# Designing a nanobody against a LytTR family domain

The target is a LytTR family DNA-binding domain-containing protein from Bacteroidota, and the sequence used may represent just one domain of it.

Target sequence: MVKVNVNDIYWIESLRDYIKVVLKDKALISKQKISLLEELLPEDGFIRIHRSFIVSVDKVESYHSHKLEIAGKELPIGRNFRNDCQRRFKLAF

The binder is a nanobody (VHH) of 121 residues. Numbering runs sequentially along each chain, not by an antibody scheme.

Starting binder: EVQLVESGGGLVQPGGSLRLSCAASGRLFFSSAMGWFRQAPGKGRELVASINPRGNLTYYPDSVEGRFTISRDNAKRMVYLQMNSLRAEDTAVYYCAASPGRGGLDNYDYWGQGTQVTVSS

Computed backbone of the complex, before any changes:
Amino acid sequence: MVKVNVNDIYWIESLRDYIKVVLKDKALISKQKISLLEELLPEDGFIRIHRSFIVSVDKVESYHSHKLEIAGKELPIGRNFRNDCQRRFKLAF
Amino acid sequence: EVQLVESGGGLVQPGGSLRLSCAASGRLFFSSAMGWFRQAPGKGRELVASINPRGNLTYYPDSVEGRFTISRDNAKRMVYLQMNSLRAEDTAVYYCAASPGRGGLDNYDYWGQGTQVTVSS
């Protein structure tokens, strides 16, 4: 059993039947649904930004209406997620 | 209160670059989100960049995506806007603004006098 500290997670990415849990220096692959991770992760630290992505709010570096930057990577914000993201990221300023 | 003074505006050719500076004073600077707004003649003020108090989160609207960069130096009480690949539609008066309360994307209470940026051949 692999234990992962929630504070180390940068983002979670859906890859067909698997999820990729991205940490600072590595990634872990698990056969899981991203919706399960959305339910299990702390609401105050994580937000679903896309059908395929959940991000750690505190690790986001730059926010735009249709994308954000985290750990030097650009991740899309899905159209159906933009209003929730806007409300959440306003609180970070 | 926060007092803000912009500088660095001027005339620049299309495709050129310009760096705006904002000197801040007052106790509330360190807990304030900072933003740059612009206002072209006959138009409302438009937020073009924002940065949180710690300087680790930024915001940009689509209109300036990839061309503008906001930064802050809290030790020197300075806020900067680096503007690259400038276009004629970037011509405006640019304002530094501060939001010491919550809602740093929508609620700016303190404003500088503005600095003119003109992009023209």

The site combines the target's strand and loop residues from V60 to K67 with a helix near its C-terminus and the final residue, F93. At the start, the binder's CDR2 and adjoining framework lie along the strand, while side chains from all three CDRs gather around target F93. All structures and binding outcomes here are computed, not measured.

## Y59H

What happens when histidine replaces the CDR2 tyrosine at binder position 59?

Result: Predicted binding is greatly reduced. Binder Y59 rests against target Y63 and F93, whereas the mutant has no reliable modelled position on the target. The smaller, more polar ring may cover these aromatic residues poorly.

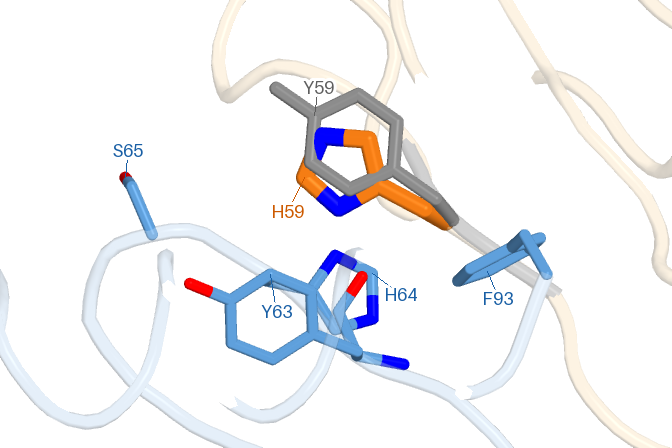
Y59H overlaid on the earlier design's pose near target Y63, H64, S65 and F93, with the old side chain gray, the new one orange and target residues blue. Dashes in these pictures mark polar contacts in a single prediction; some don't hold up in repeat predictions, and the text doesn't count them.

## I51D, P53R and T58E

How does the binder fare with three charged residues introduced into CDR2?

Result: This mutant has reduced predicted binding. Beforehand, binder I51 only grazes target F93, P53 makes no consistent contact, and T58 hydrogen-bonds to the target strand. Afterwards, no dependable pose emerges. A glutamate near target E61 could be repelled, but the three changes cannot be judged separately.

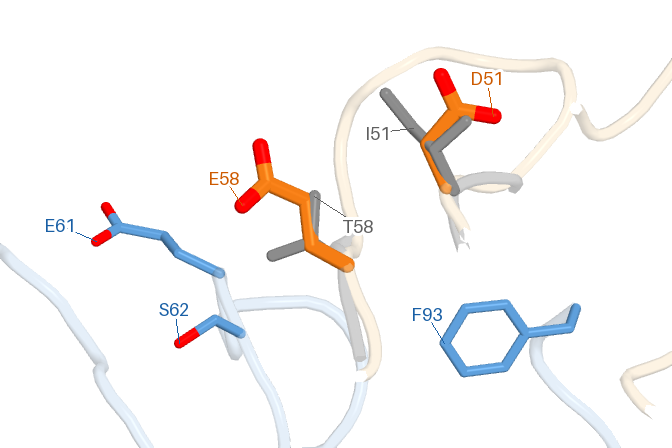
T58E and I51D, shown with target E61, S62 and F93.

## N52W, L57F and T58M

What do three larger, hydrophobic side chains do in CDR2?

Result: They leave predicted binding sharply reduced. In the starting design, binder N52 touches target F93, L57 fits among V60, E61, S62, A92 and F93, and T58 pairs with the strand. The mutant cannot be placed with confidence. Crowding is plausible, though no single change can be blamed.

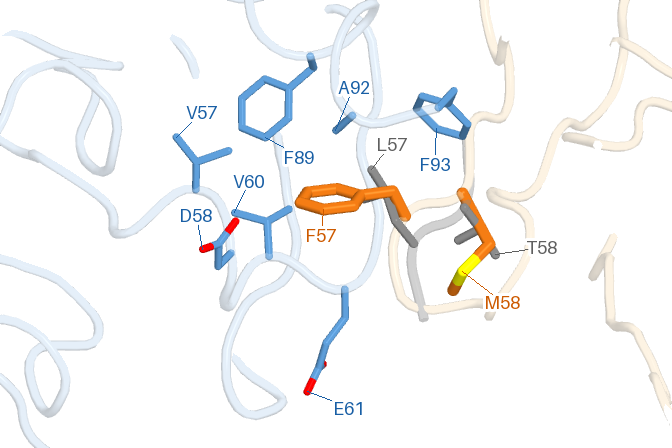
L57F and T58M overlaid on the earlier pose, near target V60, E61, F89, A92 and F93.

## A33V, N52Q and D106E

What follows from slightly enlarging one residue in each CDR?

Result: Predicted binding is much reduced. Binder A33 and N52 originally flank target F93, and D106 forms a salt bridge with target K90. The mutant's pose is uncertain. Each change broadly preserves the chemistry, which suggests that size matters at one or more of these positions.

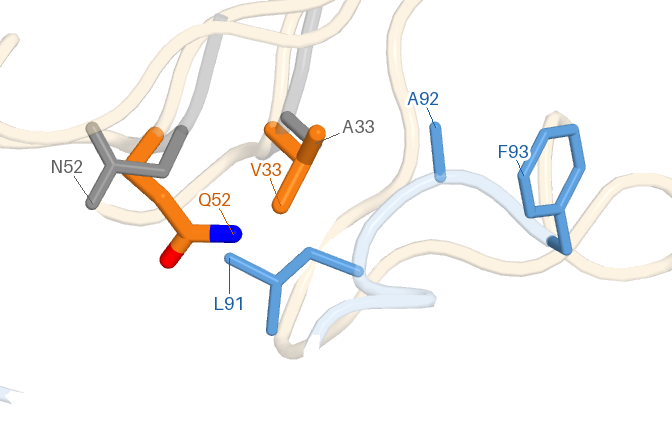
N52Q and A33V beside target L91, A92 and F93.

## N52Y

What is the effect of a tyrosine at binder position 52 in CDR2?

Result: The change brings a large reduction in predicted binding. The asparagine lies against target F93, while the tyrosine mutant finds no convincing placement. There may be too little room for another ring, consistent with the earlier mutants containing tryptophan or glutamine here.

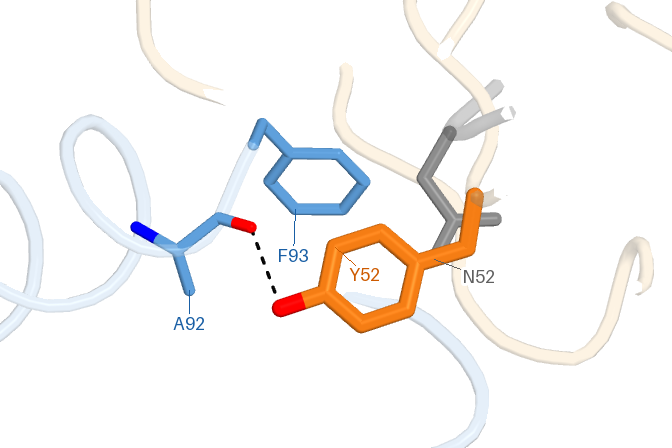
N52Y next to target A92 and F93.

## T58R

How does arginine compare with threonine at binder position 58 in CDR2?

Result: Predicted binding is improved, and this mutant becomes the running best. Binder R58 keeps the backbone-to-backbone hydrogen bonds with target E61 and Y63 but loses the threonine's bond to S62. The contacts therefore do not explain the gain. A positive charge may suit the nearby acidic E61, although no salt bridge to it appears.

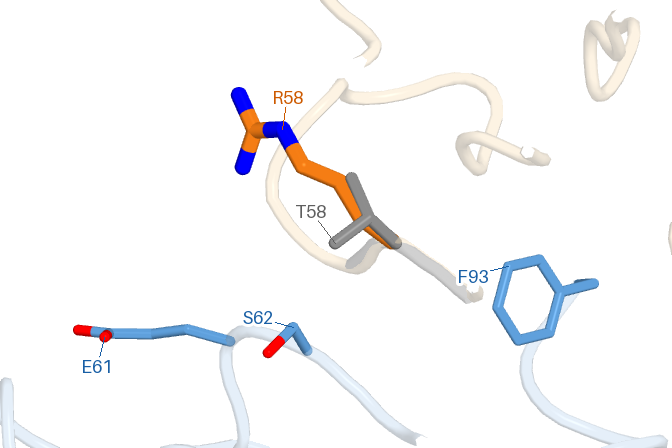
T58R alongside target E61, S62 and F93.

## A33V

With R58 carried forward, what does valine do at binder position 33 in CDR1?

Result: It gives reduced predicted binding. Binder A33 only brushes target F93 in the running best. Valine presses against that ring, but binder S50 loses its contact with it. The branched side chain may disturb the fit around F93, so an added contact need not be a gain.

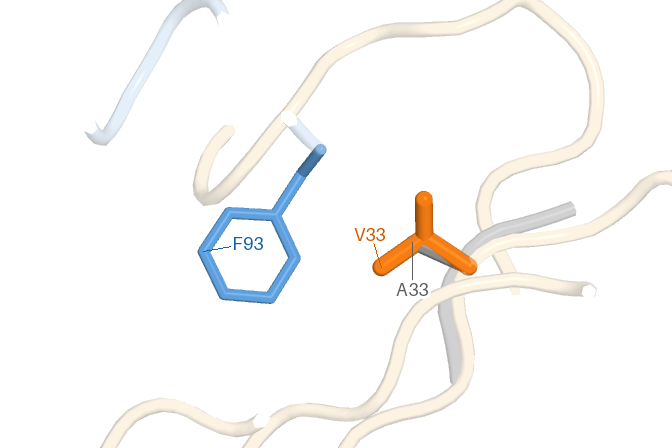
A33V beside target F93.

## R58K

What happens when lysine replaces the arginine at binder position 58?

Result: Predicted binding is essentially unchanged, and R58 stays. Both residues make the same backbone hydrogen bonds with target E61 and Y63. Both are also long and positively charged, suggesting that arginine's particular head group is not required.

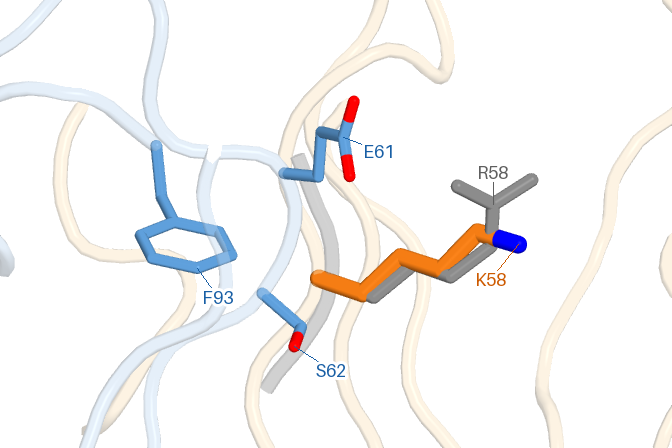
R58K with target E61, S62 and F93.

## L57V

How does the binder respond to a shorter hydrophobic residue at position 57 in CDR2?

Result: Predicted binding is strongly reduced. Binder L57 nestles among target V60, S62, A92 and F93, linking the strand region to the helix end. With valine, no trustworthy pose remains. It probably lacks the reach to fill this space.

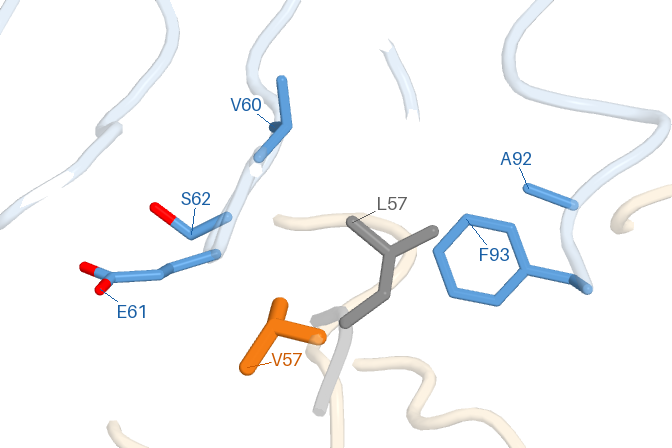
L57V overlaid on the earlier pose, among target V60, E61, S62, A92 and F93.

## S50D, N52T and G104N

What comes of changing two CDR2 residues together with a CDR3 glycine?

Result: The combination shows improved predicted binding, and all three changes join R58 in the running best. Binder D50 touches target F93 as the serine did, and T52 contacts A92 as well as F93. Binder N104 has no lasting contact, where the glycine skimmed F93.

Their neighbours also adjust. Binder L57 gains target Y63 and F89 while leaving A92, and binder Y59 trades target F93 for H64. This repacking may contribute, but this mutant cannot show which change is responsible.

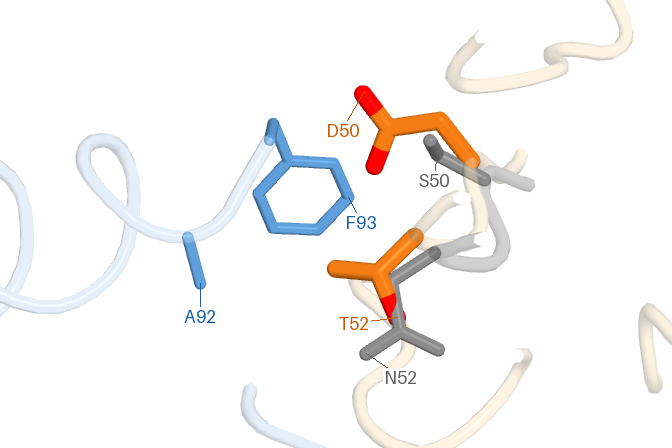
N52T and S50D near target A92 and F93.

## D50E, R58Q and L105M

What happens with a longer acid at binder position 50, a neutral residue at 58 and methionine at 105 in CDR3?

Result: Together they greatly reduce predicted binding. In the running best, binder D50 meets target F93, R58 pairs with the strand and leans on S62, and L105 lies against K90. The mutant has no well-defined pose. Crowding at F93, loss of the positive charge or looser packing on K90 could each play a part.

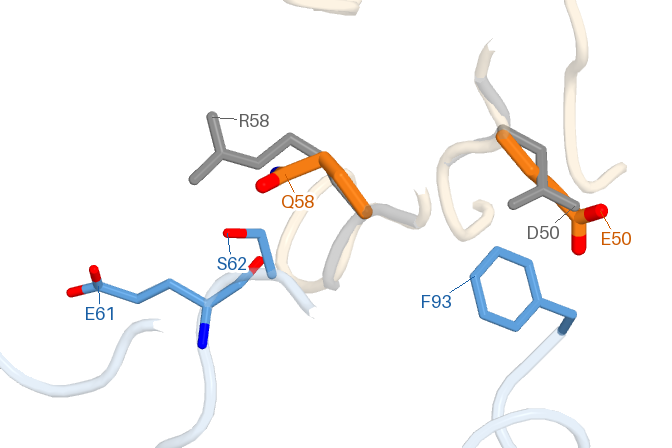
R58Q and D50E overlaid on the earlier pose, with target E61, S62 and F93.

## T52N

What does restoring asparagine at binder position 52 do?

Result: Predicted binding holds about steady, and T52 is retained. Binder N52 keeps the contact with target F93 but not A92, while binder L57 regains A92 and loses F89. Either small polar residue seems to fit. The earlier gain thus probably owes more to S50D, G104N or both than to N52T.

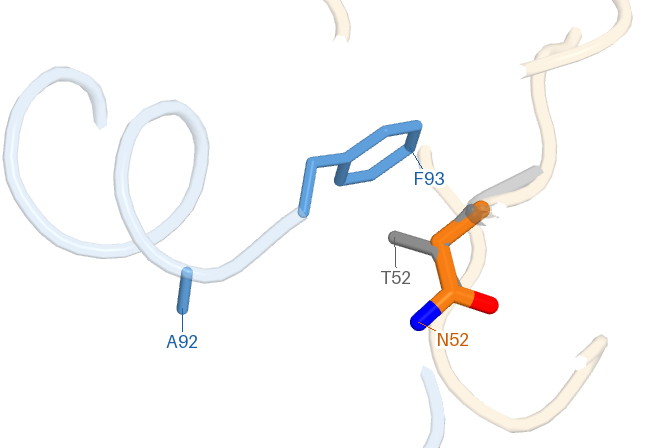
T52N beside target A92 and F93.

## A33V, D50S and D106T

How does the binder fare with valine at position 33 and both of these aspartates replaced?

Result: Predicted binding is reduced. Binder positions 33 and 50 still touch target F93, but T106 cannot keep the salt bridge to target K90. Binder L57 loses target Y63 and F89, and Y59 returns from H64 to F93, undoing much of the repacking. Since A33V alone was unfavorable earlier, the drop cannot simply be assigned to either aspartate.

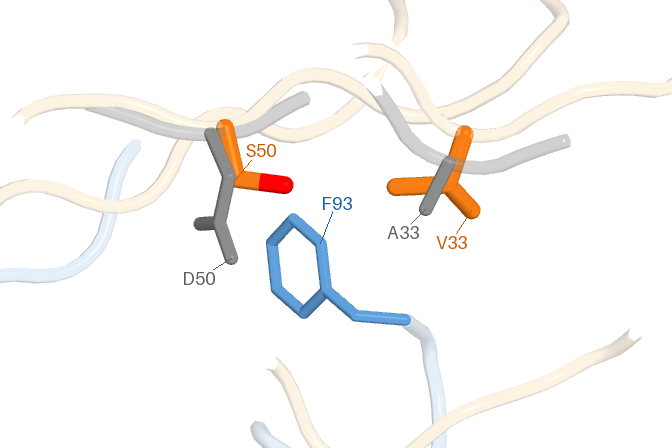
A33V and D50S around target F93.

## R58K

How does lysine at binder position 58 compare now that D50, T52 and N104 are present?

Result: Again, predicted binding is about the same, so R58 remains. Lysine preserves both the backbone pairing with target E61 and Y63 and the packing against S62. The two basic residues appear interchangeable in both backgrounds.

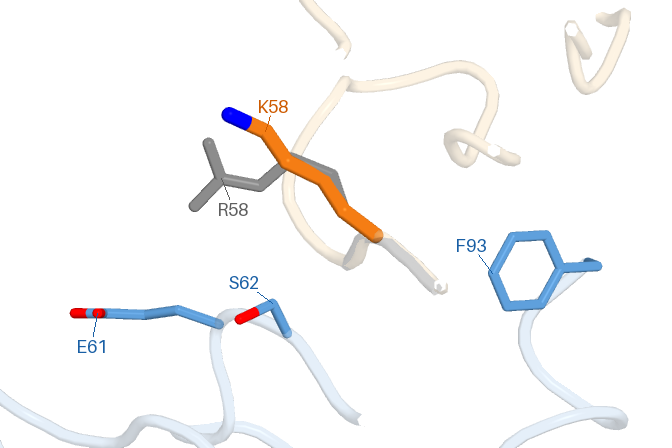
R58K alongside target E61, S62 and F93.

## L57S

What is the effect of a small polar residue at binder position 57?

Result: A steep reduction in predicted binding follows. Binder L57 now sits against target V60, Y63, F89 and F93, a largely hydrophobic cluster, and the serine mutant has no reliable placement. As with valine, the shorter side chain probably leaves this space unfilled.

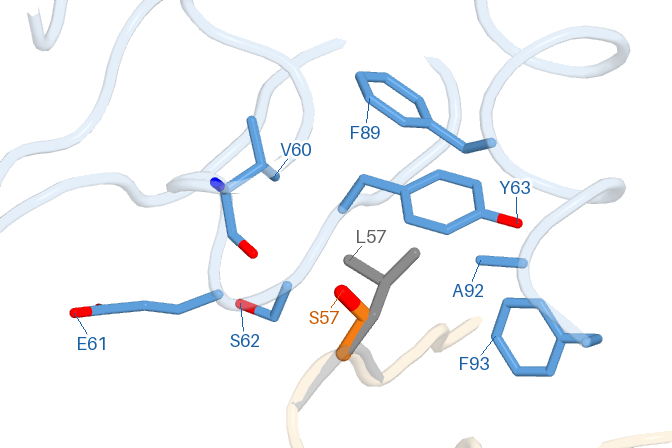
L57S overlaid on the earlier pose, near target V60, Y63, F89, A92 and F93.

## Y59L

What happens when leucine replaces the tyrosine at binder position 59?

Result: Predicted binding is heavily reduced. Binder Y59 lies against target Y63 and H64, but the leucine mutant's position is uncertain. Neither leucine nor histidine substitutes well, which suggests that tyrosine's broad ring, and perhaps its hydroxyl, matters more than hydrophobicity or aromatic character alone.

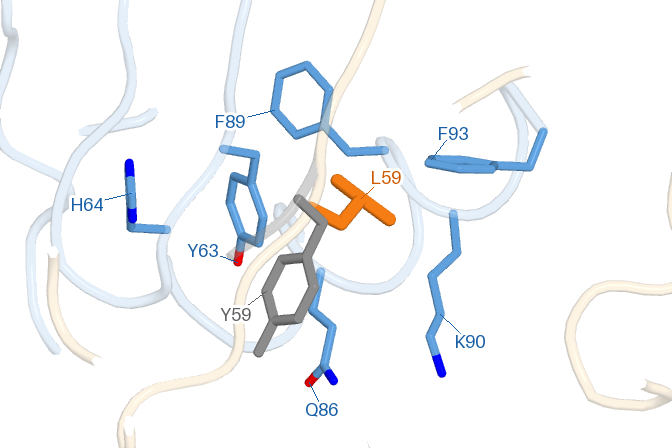
Y59L with target Y63, H64, F89, K90 and F93.

## N56I

What does isoleucine do at binder position 56 in CDR2?

Result: It reduces predicted binding by a large margin. Binder N56 has only glancing contact with target V60 and E61, yet the mutant yields no dependable pose. Such light contacts do not explain the loss. Asparagine may support a loop shape that positions binder L57 and that isoleucine adopts poorly.

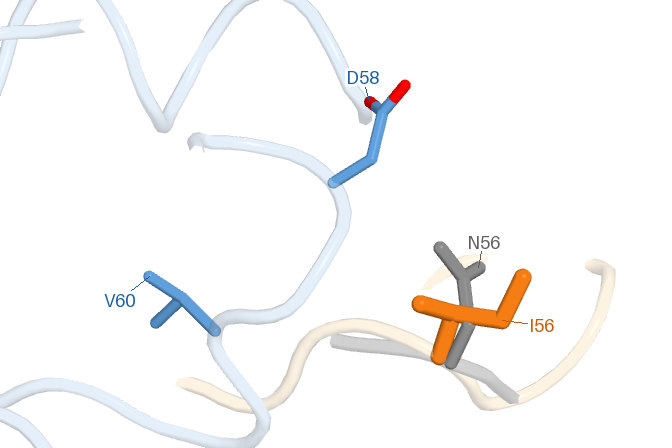
N56I overlaid on the earlier pose, near target D58 and V60.

## The best design

The overall best carries S50D, N52T, T58R and G104N. Its predicted binding is greatly improved over the start, and the modelled interface is moderately confident.

Final binder: EVQLVESGGGLVQPGGSLRLSCAASGRLFFSSAMGWFRQAPGKGRELVADITPRGNLRYYPDSVEGRFTISRDNAKRMVYLQMNSLRAEDTAVYYCAASPGRGNLDNYDYWGQGTQVTVSS

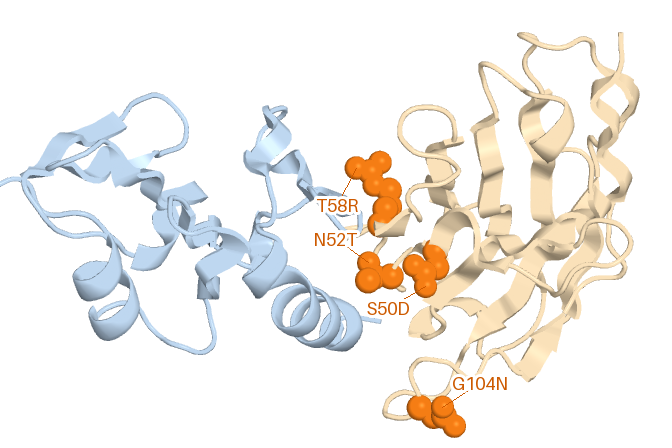
The whole final complex, with the target pale blue, the binder pale orange and side chains that differ from the start as orange spheres.

## What this target wants from a binder

The predictions favor a binder that pairs with the target strand and packs closely around target F93. Binder positions 58 and 60 supply the backbone hydrogen bonds, with arginine or lysine preferred over threonine at 58. Leucine at 57 fills the hydrophobic space between strand and helix, and tyrosine at 59 covers target Y63 and H64.

Around target F93, the predictions favor compact binder residues: alanine at 33 and threonine or asparagine at 52. Binder D50 and N104 are worth keeping together, since their contributions are not separated.

Polar contacts complete the modelled interface. Binder D62 hydrogen-bonds to target S65 and H66, and binder E65 bonds to H66 and forms a salt bridge with K67. Binder L105 packs against target K90, which also makes a salt bridge with binder D106. None of these binder residues is changed alone, so their individual importance is uncertain.

The predictions argue against shortening binder L57, replacing Y59 with histidine or leucine, adding bulk at 33 or 52, and putting isoleucine at 56.